# Reading a nanobody interface with a reductase C-terminal domain

The target, a reductase C-terminal domain-containing protein from Caballeronia arvi: MAGIPRAGDAVFARTSPEDSGATVLHVRGDLLVGVETINRPRNFLLARTAINRGQRLDVDLFGQGAQPLNAALL

The starting binder, a 125-residue nanobody: QVQLQESGGGLVQPGGSLRLSCAASGFTFPINYMGWFRQAPGKEREFVAASILGDAITNYADSVKGRFTISTDNAKNTVYLQMNSLNSGDTAVYYCAADTSDVIAINRPGWIEYWGQGTQVTVSS

Backbone model:
Amino acid sequence: MAGIPRAGDAVFARTSPEDSGATVLHVRGDLLVGVETINRPRNFLLARTAINRGQRLDVDLFGQGAQPLNAALL
Amino acid sequence: QVQLQESGGGLVQPGGSLRLSCAASGFTFPINYMGWFRQAPGKEREFVAASILGDAITNYADSVKGRFTISTDNAKNTVYLQMNSLNSGDTAVYYCAADTSDVIAINRPGWIEYWGQGTQVTVSS
Repeated sequence: MAGIPRAGDAVFARTSPEDSGATVLHVRGDLLVGVETINRPRNFLLARTAINRGQRLDVDLFGQGAQPLNAALL
Repeated sequence: QVQLQESGGGLVQPGGSLRLSCAASGFTFPINYMGWFRQAPGKEREFVAASILGDAITNYADSVKGRFTISTDNAKNTVYLQMNSLNSGDTAVYYCAADTSDVIAINRPGWIEYWGQGTQVTVSS
């Protein structure tokens, strides 16, 4: 886990059952405030950096499962 | 035909415990998400707990953290909710939820496609 999520934050999960991979993002409005991952070390590092920089998440683009995480960071 | 079947609800005294079960059947795709929501009379359905990829990641509403535990038996496509230290605020219909999508908002009911019929949990004072 990176970041400090709070009650009421939306929790988005992207999963890949084929390799037991998951990326879970905590979002407050459009602000990325937390990340958890399994088998997705690049996503963890990208999200941790984005949280530290106060970056926003394009939730609709992240919701389009095929888009890489860096494409949805603003 | 896709079905989610809850069981284990009932009447319990304050401080008591219950264990809910939800068995999934008829799914043709892996179930990436299973979870529990609840709805008290006159209130909106609220998130309780979620299990992602067979308990690889779990998430809880703040109101139940430390009291409730979600777990899964992937071989049986079954999710459980162990509820301890129950109080009157836990009285509600508890709904099992599941989704096969690879992206979901786990704590937003409008994002979830499959629901059980609900099981009543009543904590009597």

The site centres on the target strand from A10 to S16. The binder's CDR3 runs alongside it, pairing backbone to backbone. CDR1 touches target T15 and P17, while CDR2 covers neighbouring strands, including target V24, E36 and I38.

Every structure, gain, loss and neutral result here is a computational estimate, not a measurement. Residues are numbered sequentially along each chain, without an antibody scheme. Mutations are always in the binder, and each design is built on and compared with the reference, the best design so far.

## The CDR3 strand and its neighbours

With N32I and N107S, predicted binding suffers greatly. In the reference, N32 of CDR1 hydrogen-bonds to target T15, and N107 of CDR3 to the backbone of target D9 and V11. Isoleucine has no polar group and serine has less reach, so either could be responsible. The model cannot place this variant reliably.

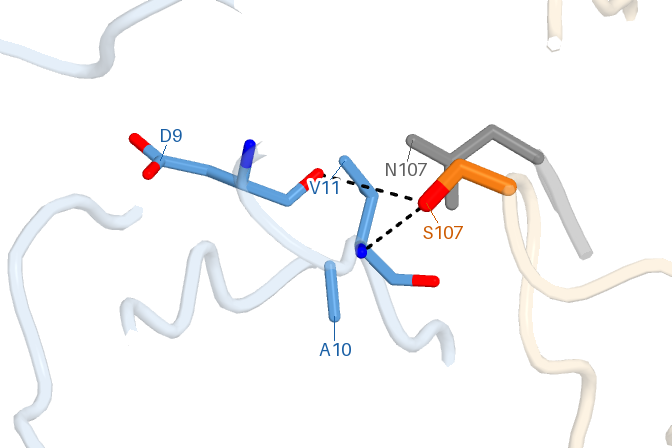
N107S beside target D9, A10 and V11, with the old side chain gray, the new one orange and target residues blue. The close-ups each come from a single predicted structure, whose polar contacts are dashed; the text goes by what most predictions agree on, which may be fewer bonds.

For I52L with I106A, the predicted outcome is a loss of affinity. I52 of CDR2 only grazes the target, whereas I106 of CDR3 pairs with and packs against target V11. Alanine may give up that packing, but no trustworthy structure emerges to show it.

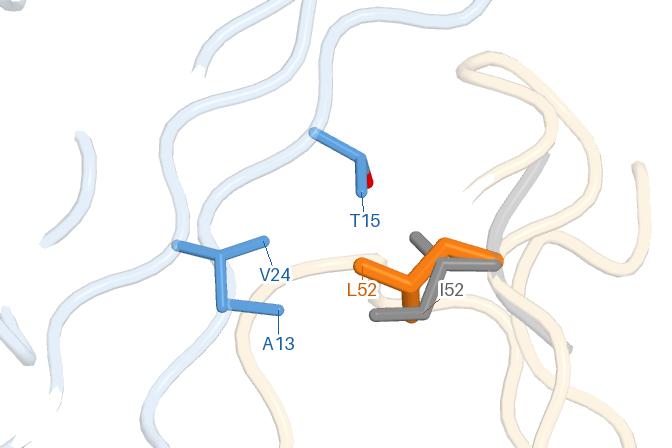
I52L, overlaid on the reference pose, near target A13, T15 and V24.

N59K with D102R is probably a better binder, by prediction. In CDR2, a marginal N59 becomes a lysine that forms a salt bridge with target E36. In CDR3, R102 keeps the backbone pairing with target T15 and adds a salt bridge to target E18. Binder N32 loses hold of target T15, but matching the acidic residues plausibly outweighs this. Both mutations enter the reference, and they share the credit.

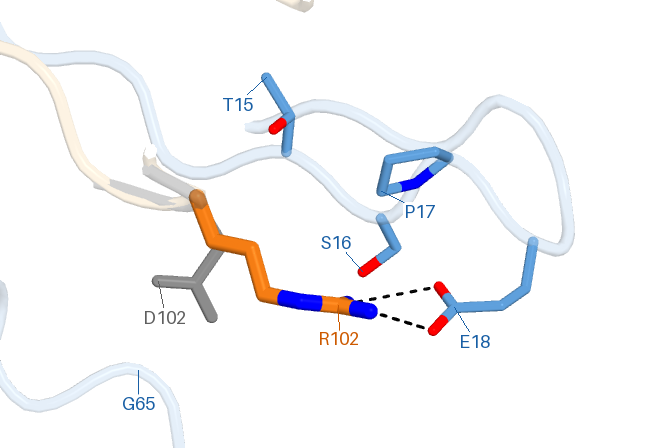
D102R with target T15, S16, P17, E18 and G65.

## CDR2 and the edges of the site

Incorporating L53H and I57E is expected to reduce affinity. L53 lies against target T15, P17 and S20; histidine leaves the proline and hydrogen-bonds to the backbone of target G21. I57 packs on target V24 and I38; glutamate abandons them and sits close to target E36. Lost hydrophobic contact and charge repulsion are both likely costs.

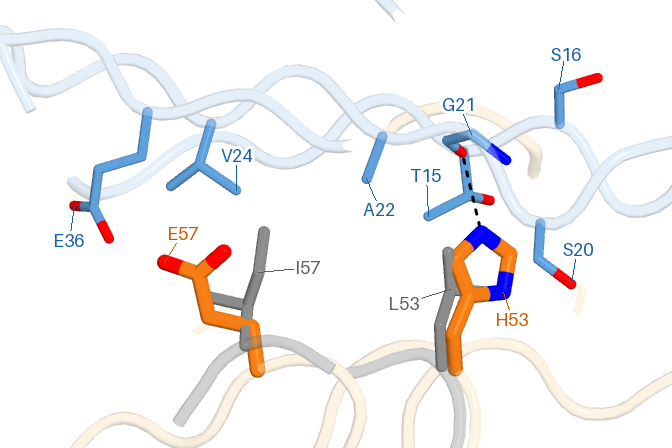
L53H and I57E among target T15, S20, G21, V24 and E36.

I57M leaves predicted binding about level with the reference. Methionine covers target V24 and I38 as isoleucine does, suggesting that this patch accepts either hydrophobic shape. The reference keeps I57.

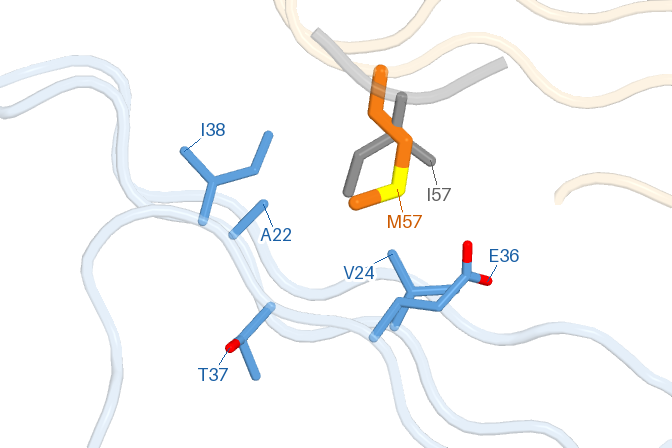
I57M facing target V24, E36 and I38.

If the binder acquires I52V and N107R, the modelled complex is less stable. Valine trims a residue that merely brushes target T15. Arginine replaces the compact amide that bonds to the target's D9 and V11 backbone, and may be too long for the job. The variant's pose is too uncertain to check.

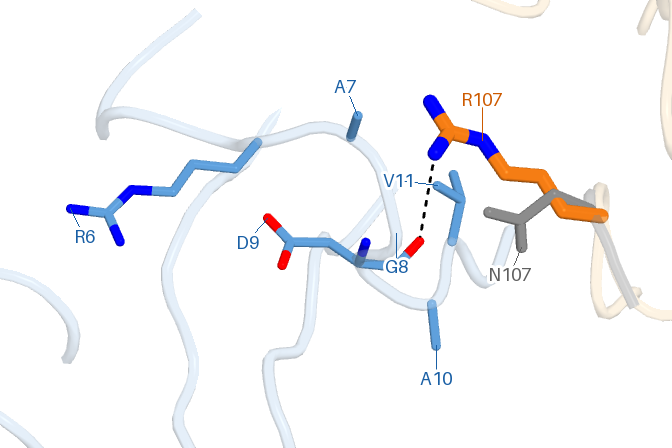
N107R near target residues R6 to V11.

With I57M and A105V, predicted binding improves. M57 retains target V24 and I38 and also touches target E36. In CDR3, A105 contacts target F12, and the larger valine reaches target A10 as well. Since I57M alone is neutral, better filling by V105 is the likelier cause. Both are carried forward.

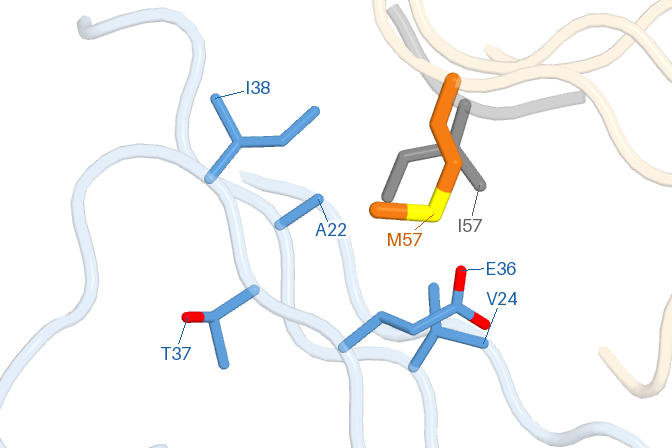
I57M against target V24, E36, T37 and I38.

For L53P with R108K, the prediction is a large loss of affinity. Proline keeps target T15 but loses P17 and S20, and it constrains the CDR2 backbone. In CDR3, lysine preserves arginine's hydrogen bond to the target G8 backbone and its packing on target A10. The contacts therefore point toward proline, without isolating it.

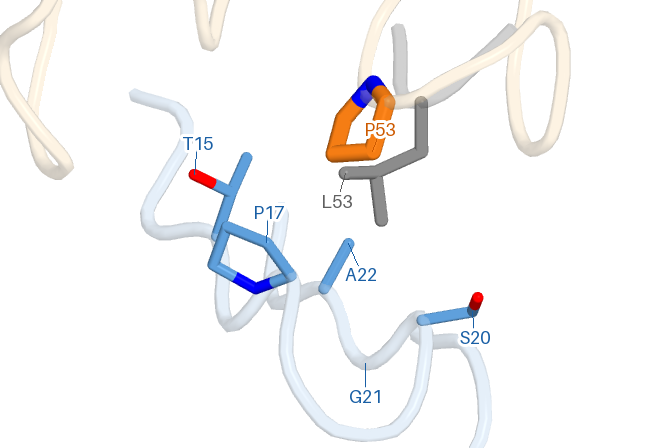
L53P beside target T15, P17 and S20.

L53V with S101T is modelled as a probably weaker binder. The shorter valine no longer reaches target P17, while CDR3 position 101 only skims target T15 as either serine or threonine. Leucine's extra length seems useful.

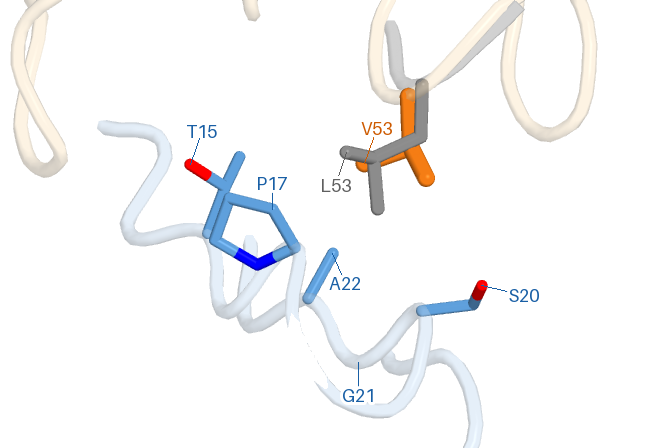
L53V beside target T15, P17 and S20.

## The middle of the paired strand

Introducing L53F and I104G is expected to reduce affinity sharply. Phenylalanine keeps leucine's contacts and adds target G21 and A22, and G104 still pairs with the target A13 backbone. These contacts do not explain the loss. Glycine may make the CDR3 strand too flexible, or the ring may fit poorly.

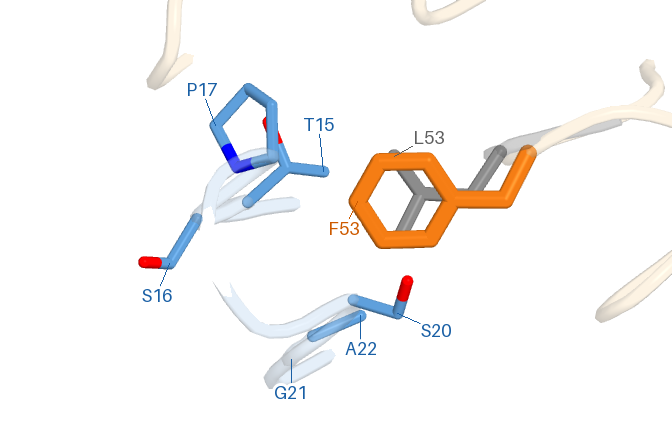
L53F with target T15, P17, S20, G21 and A22.

K59R with I104V leaves predicted binding essentially unchanged. Arginine maintains the salt bridge to target E36, and valine the pairing with target A13. Like isoleucine, valine branches at the β-carbon, which favours strand geometry. Neither mutation is kept.

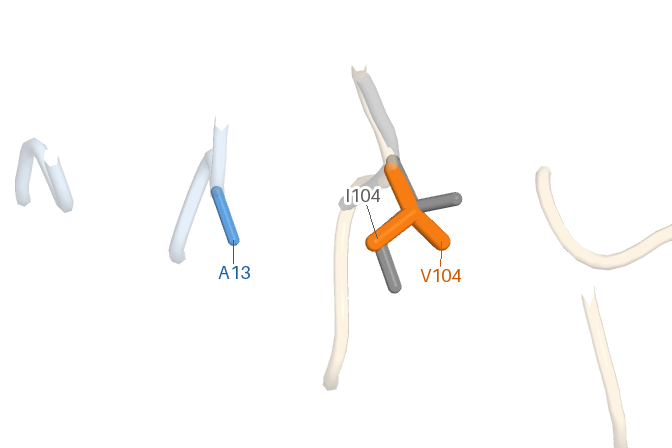
I104V opposite target A13.

Should the binder acquire I104L and I106T, the computed complex is far less stable, with no dependable pose. The original residues pair with target A13 and V11. Leucine removes β-branching at 104, and threonine puts a hydroxyl where I106 packs on target V11. Either could unsettle the strand.

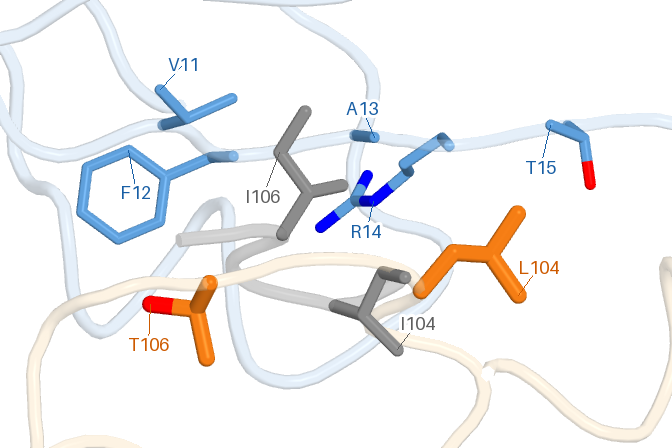
I104L and I106T along target residues V11 to T15.

With I104M and R108L, predicted binding suffers badly. M104 retains the pairing with target A13, although it too lacks β-branching. L108 loses the hydrogen bond to target G8 and most of the contact with target A10, which is the more visible cost.

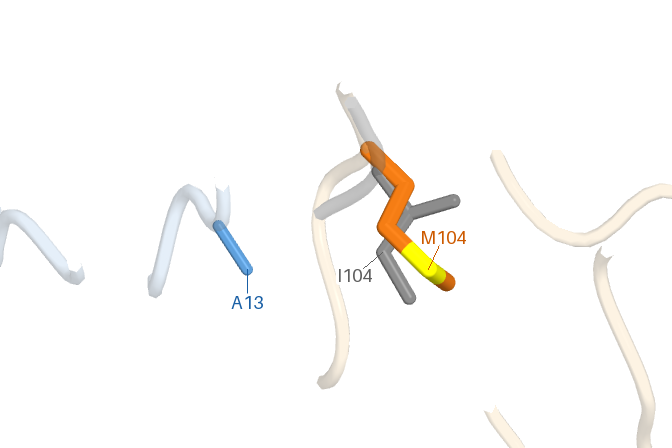
I104M opposite target A13.

## The flanks of CDR3 and the CDR2 contacts

For S101K with E113K, the predicted outcome is a gain of affinity. Position 101 still just brushes target T15, and 113 has no lasting target contact before or after. Elsewhere, binder W111 gains target G63 and M57 loses target E36. The direct contacts offer no explanation, though the added positive charge or a shift in the loop may matter. Both lysines join the reference.

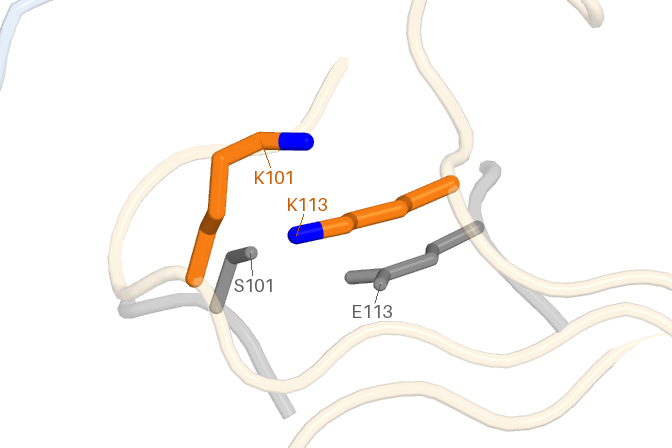
S101K and E113K, with no target residue close enough to draw.

I52N with V103Q is probably a much poorer binder, according to the model, which finds no reliable pose. I52 lightly touches target A13 and T15, and V103 packs on target R14 and G63. Both become polar, possibly sacrificing packing or the shape of their loops.

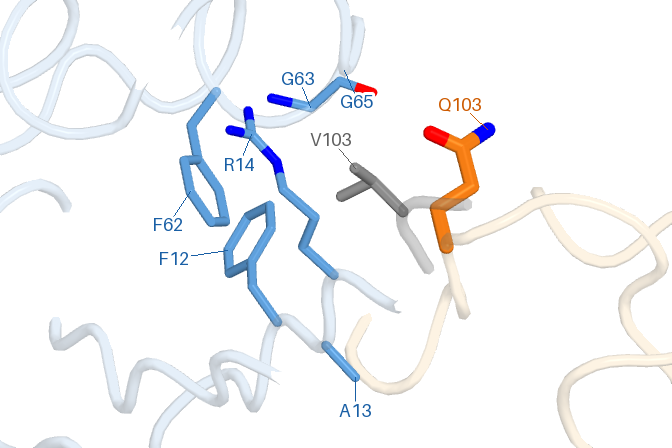
V103Q, overlaid on the reference pose, near target F12, R14, F62 and G63.

Incorporating L53N and V105L is expected to lower affinity. Asparagine trades leucine's packing for a hydrogen bond to the target S20 backbone. L105 extends its contact from target F12 to A10 and V11, but binder R102 loses its salt bridge to target E18 and approaches the like-charged target R14. Those losses may outweigh the new contacts.

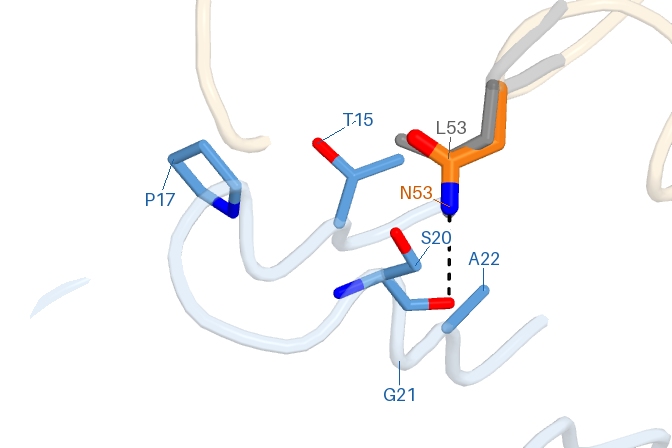
L53N beside target T15, P17, S20 and G21.

K59R with R108F weakens predicted binding relative to the reference. R59 keeps the salt bridge to target E36. F108 still packs on target A10 but cannot hydrogen-bond to target G8. Because K59R appears in an earlier neutral design, position 108 is the stronger suspect.

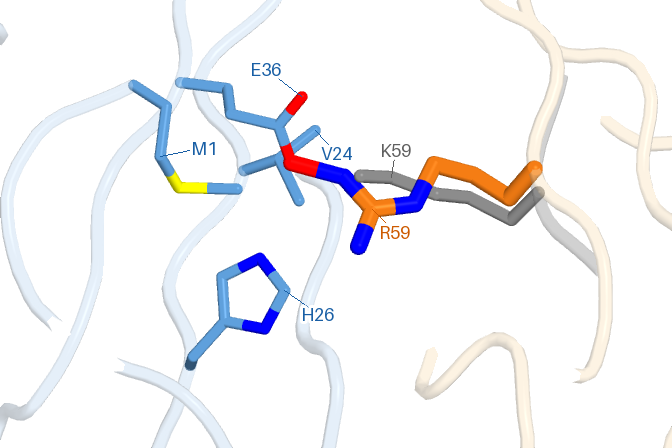
K59R with target M1, V24, H26 and E36.

Given K59R and N107D, the modelled complex is far less stable and cannot be positioned with confidence. K59R again conserves the charge facing target E36. Aspartate, however, lacks the amide NH₂ with which N107 can donate hydrogen bonds to the target backbone, and it would bring negative charge near target D9. It is the likelier problem.

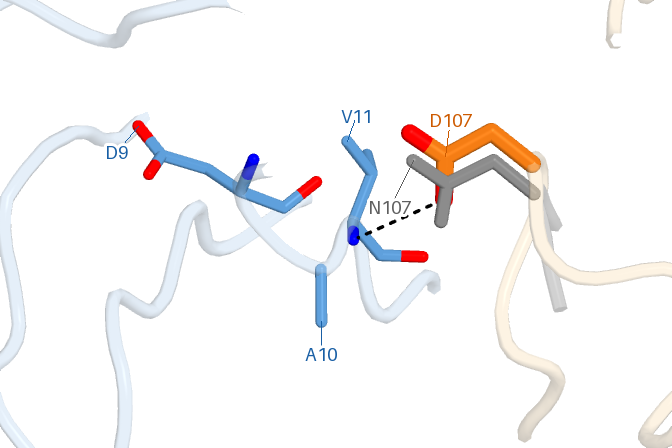
N107D beside target D9, A10 and V11.

With I112W, predicted binding improves. Neither residue at this CDR3 position makes steady contact with the target. However, Y33 of CDR1 now packs on target A13 and T15 and hydrogen-bonds to the A13 backbone, while binder W111 leaves target G63. Tryptophan may act indirectly, by changing how the loops sit. The mutation is kept.

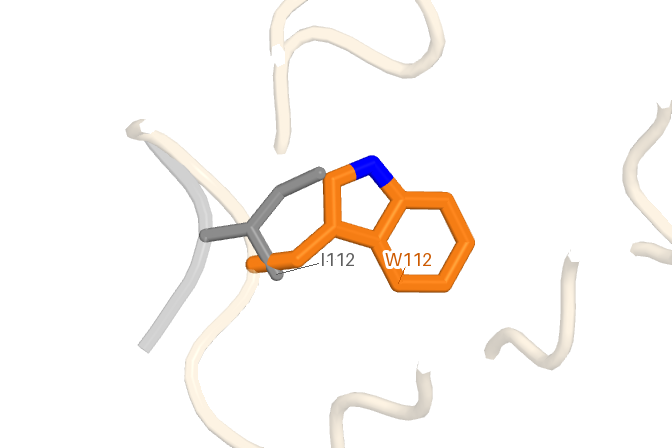
I112W, with no target residue close enough to draw.

## The whole interface

The best design carries I57M, N59K, S101K, D102R, A105V, I112W and E113K. It is predicted to bind far better than the start, and its interface is modelled with confidence.

Its sequence: QVQLQESGGGLVQPGGSLRLSCAASGFTFPINYMGWFRQAPGKEREFVAASILGDAMTKYADSVKGRFTISTDNAKNTVYLQMNSLNSGDTAVYYCAADTKRVIVINRPGWWKYWGQGTQVTVSS

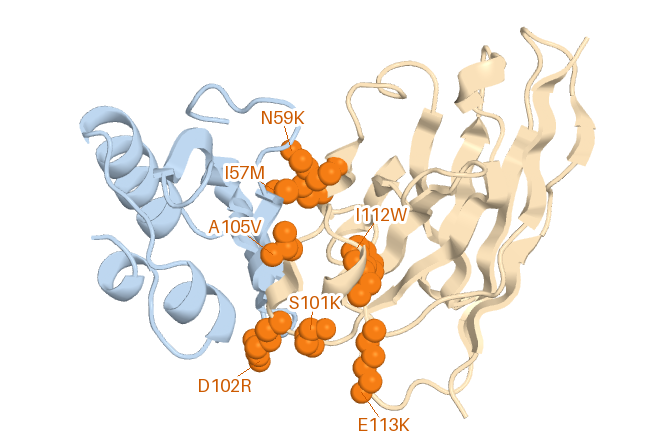
The final complex, with the target pale blue, the binder pale orange and the mutated side chains as orange spheres.

The predictions favour a CDR3 strand in which binder positions 102, 104 and 106 pair with target T15, A13 and V11. They prefer isoleucine or valine at 104, hydrophobic V103, V105 and I106, and hydrogen-bond donors N107 and R108 to hold the target backbone at G8, D9 and V11.

Around that strand, they favour positive side chains at binder 59 and 102, facing target E36 and E18, leucine at 53 against target P17, and isoleucine or methionine at 57 over target V24 and I38. Binder Y33 adds contact with target A13 and T15, while K101, W112 and K113 accompany predicted gains with little direct contact.

The changes to avoid appear to be an acid at binder 57, a hydrophobic residue at 108, glycine at 104, and replacement of I52, L53 or N107. All of these occur only in paired mutations, so each individual preference remains an inference.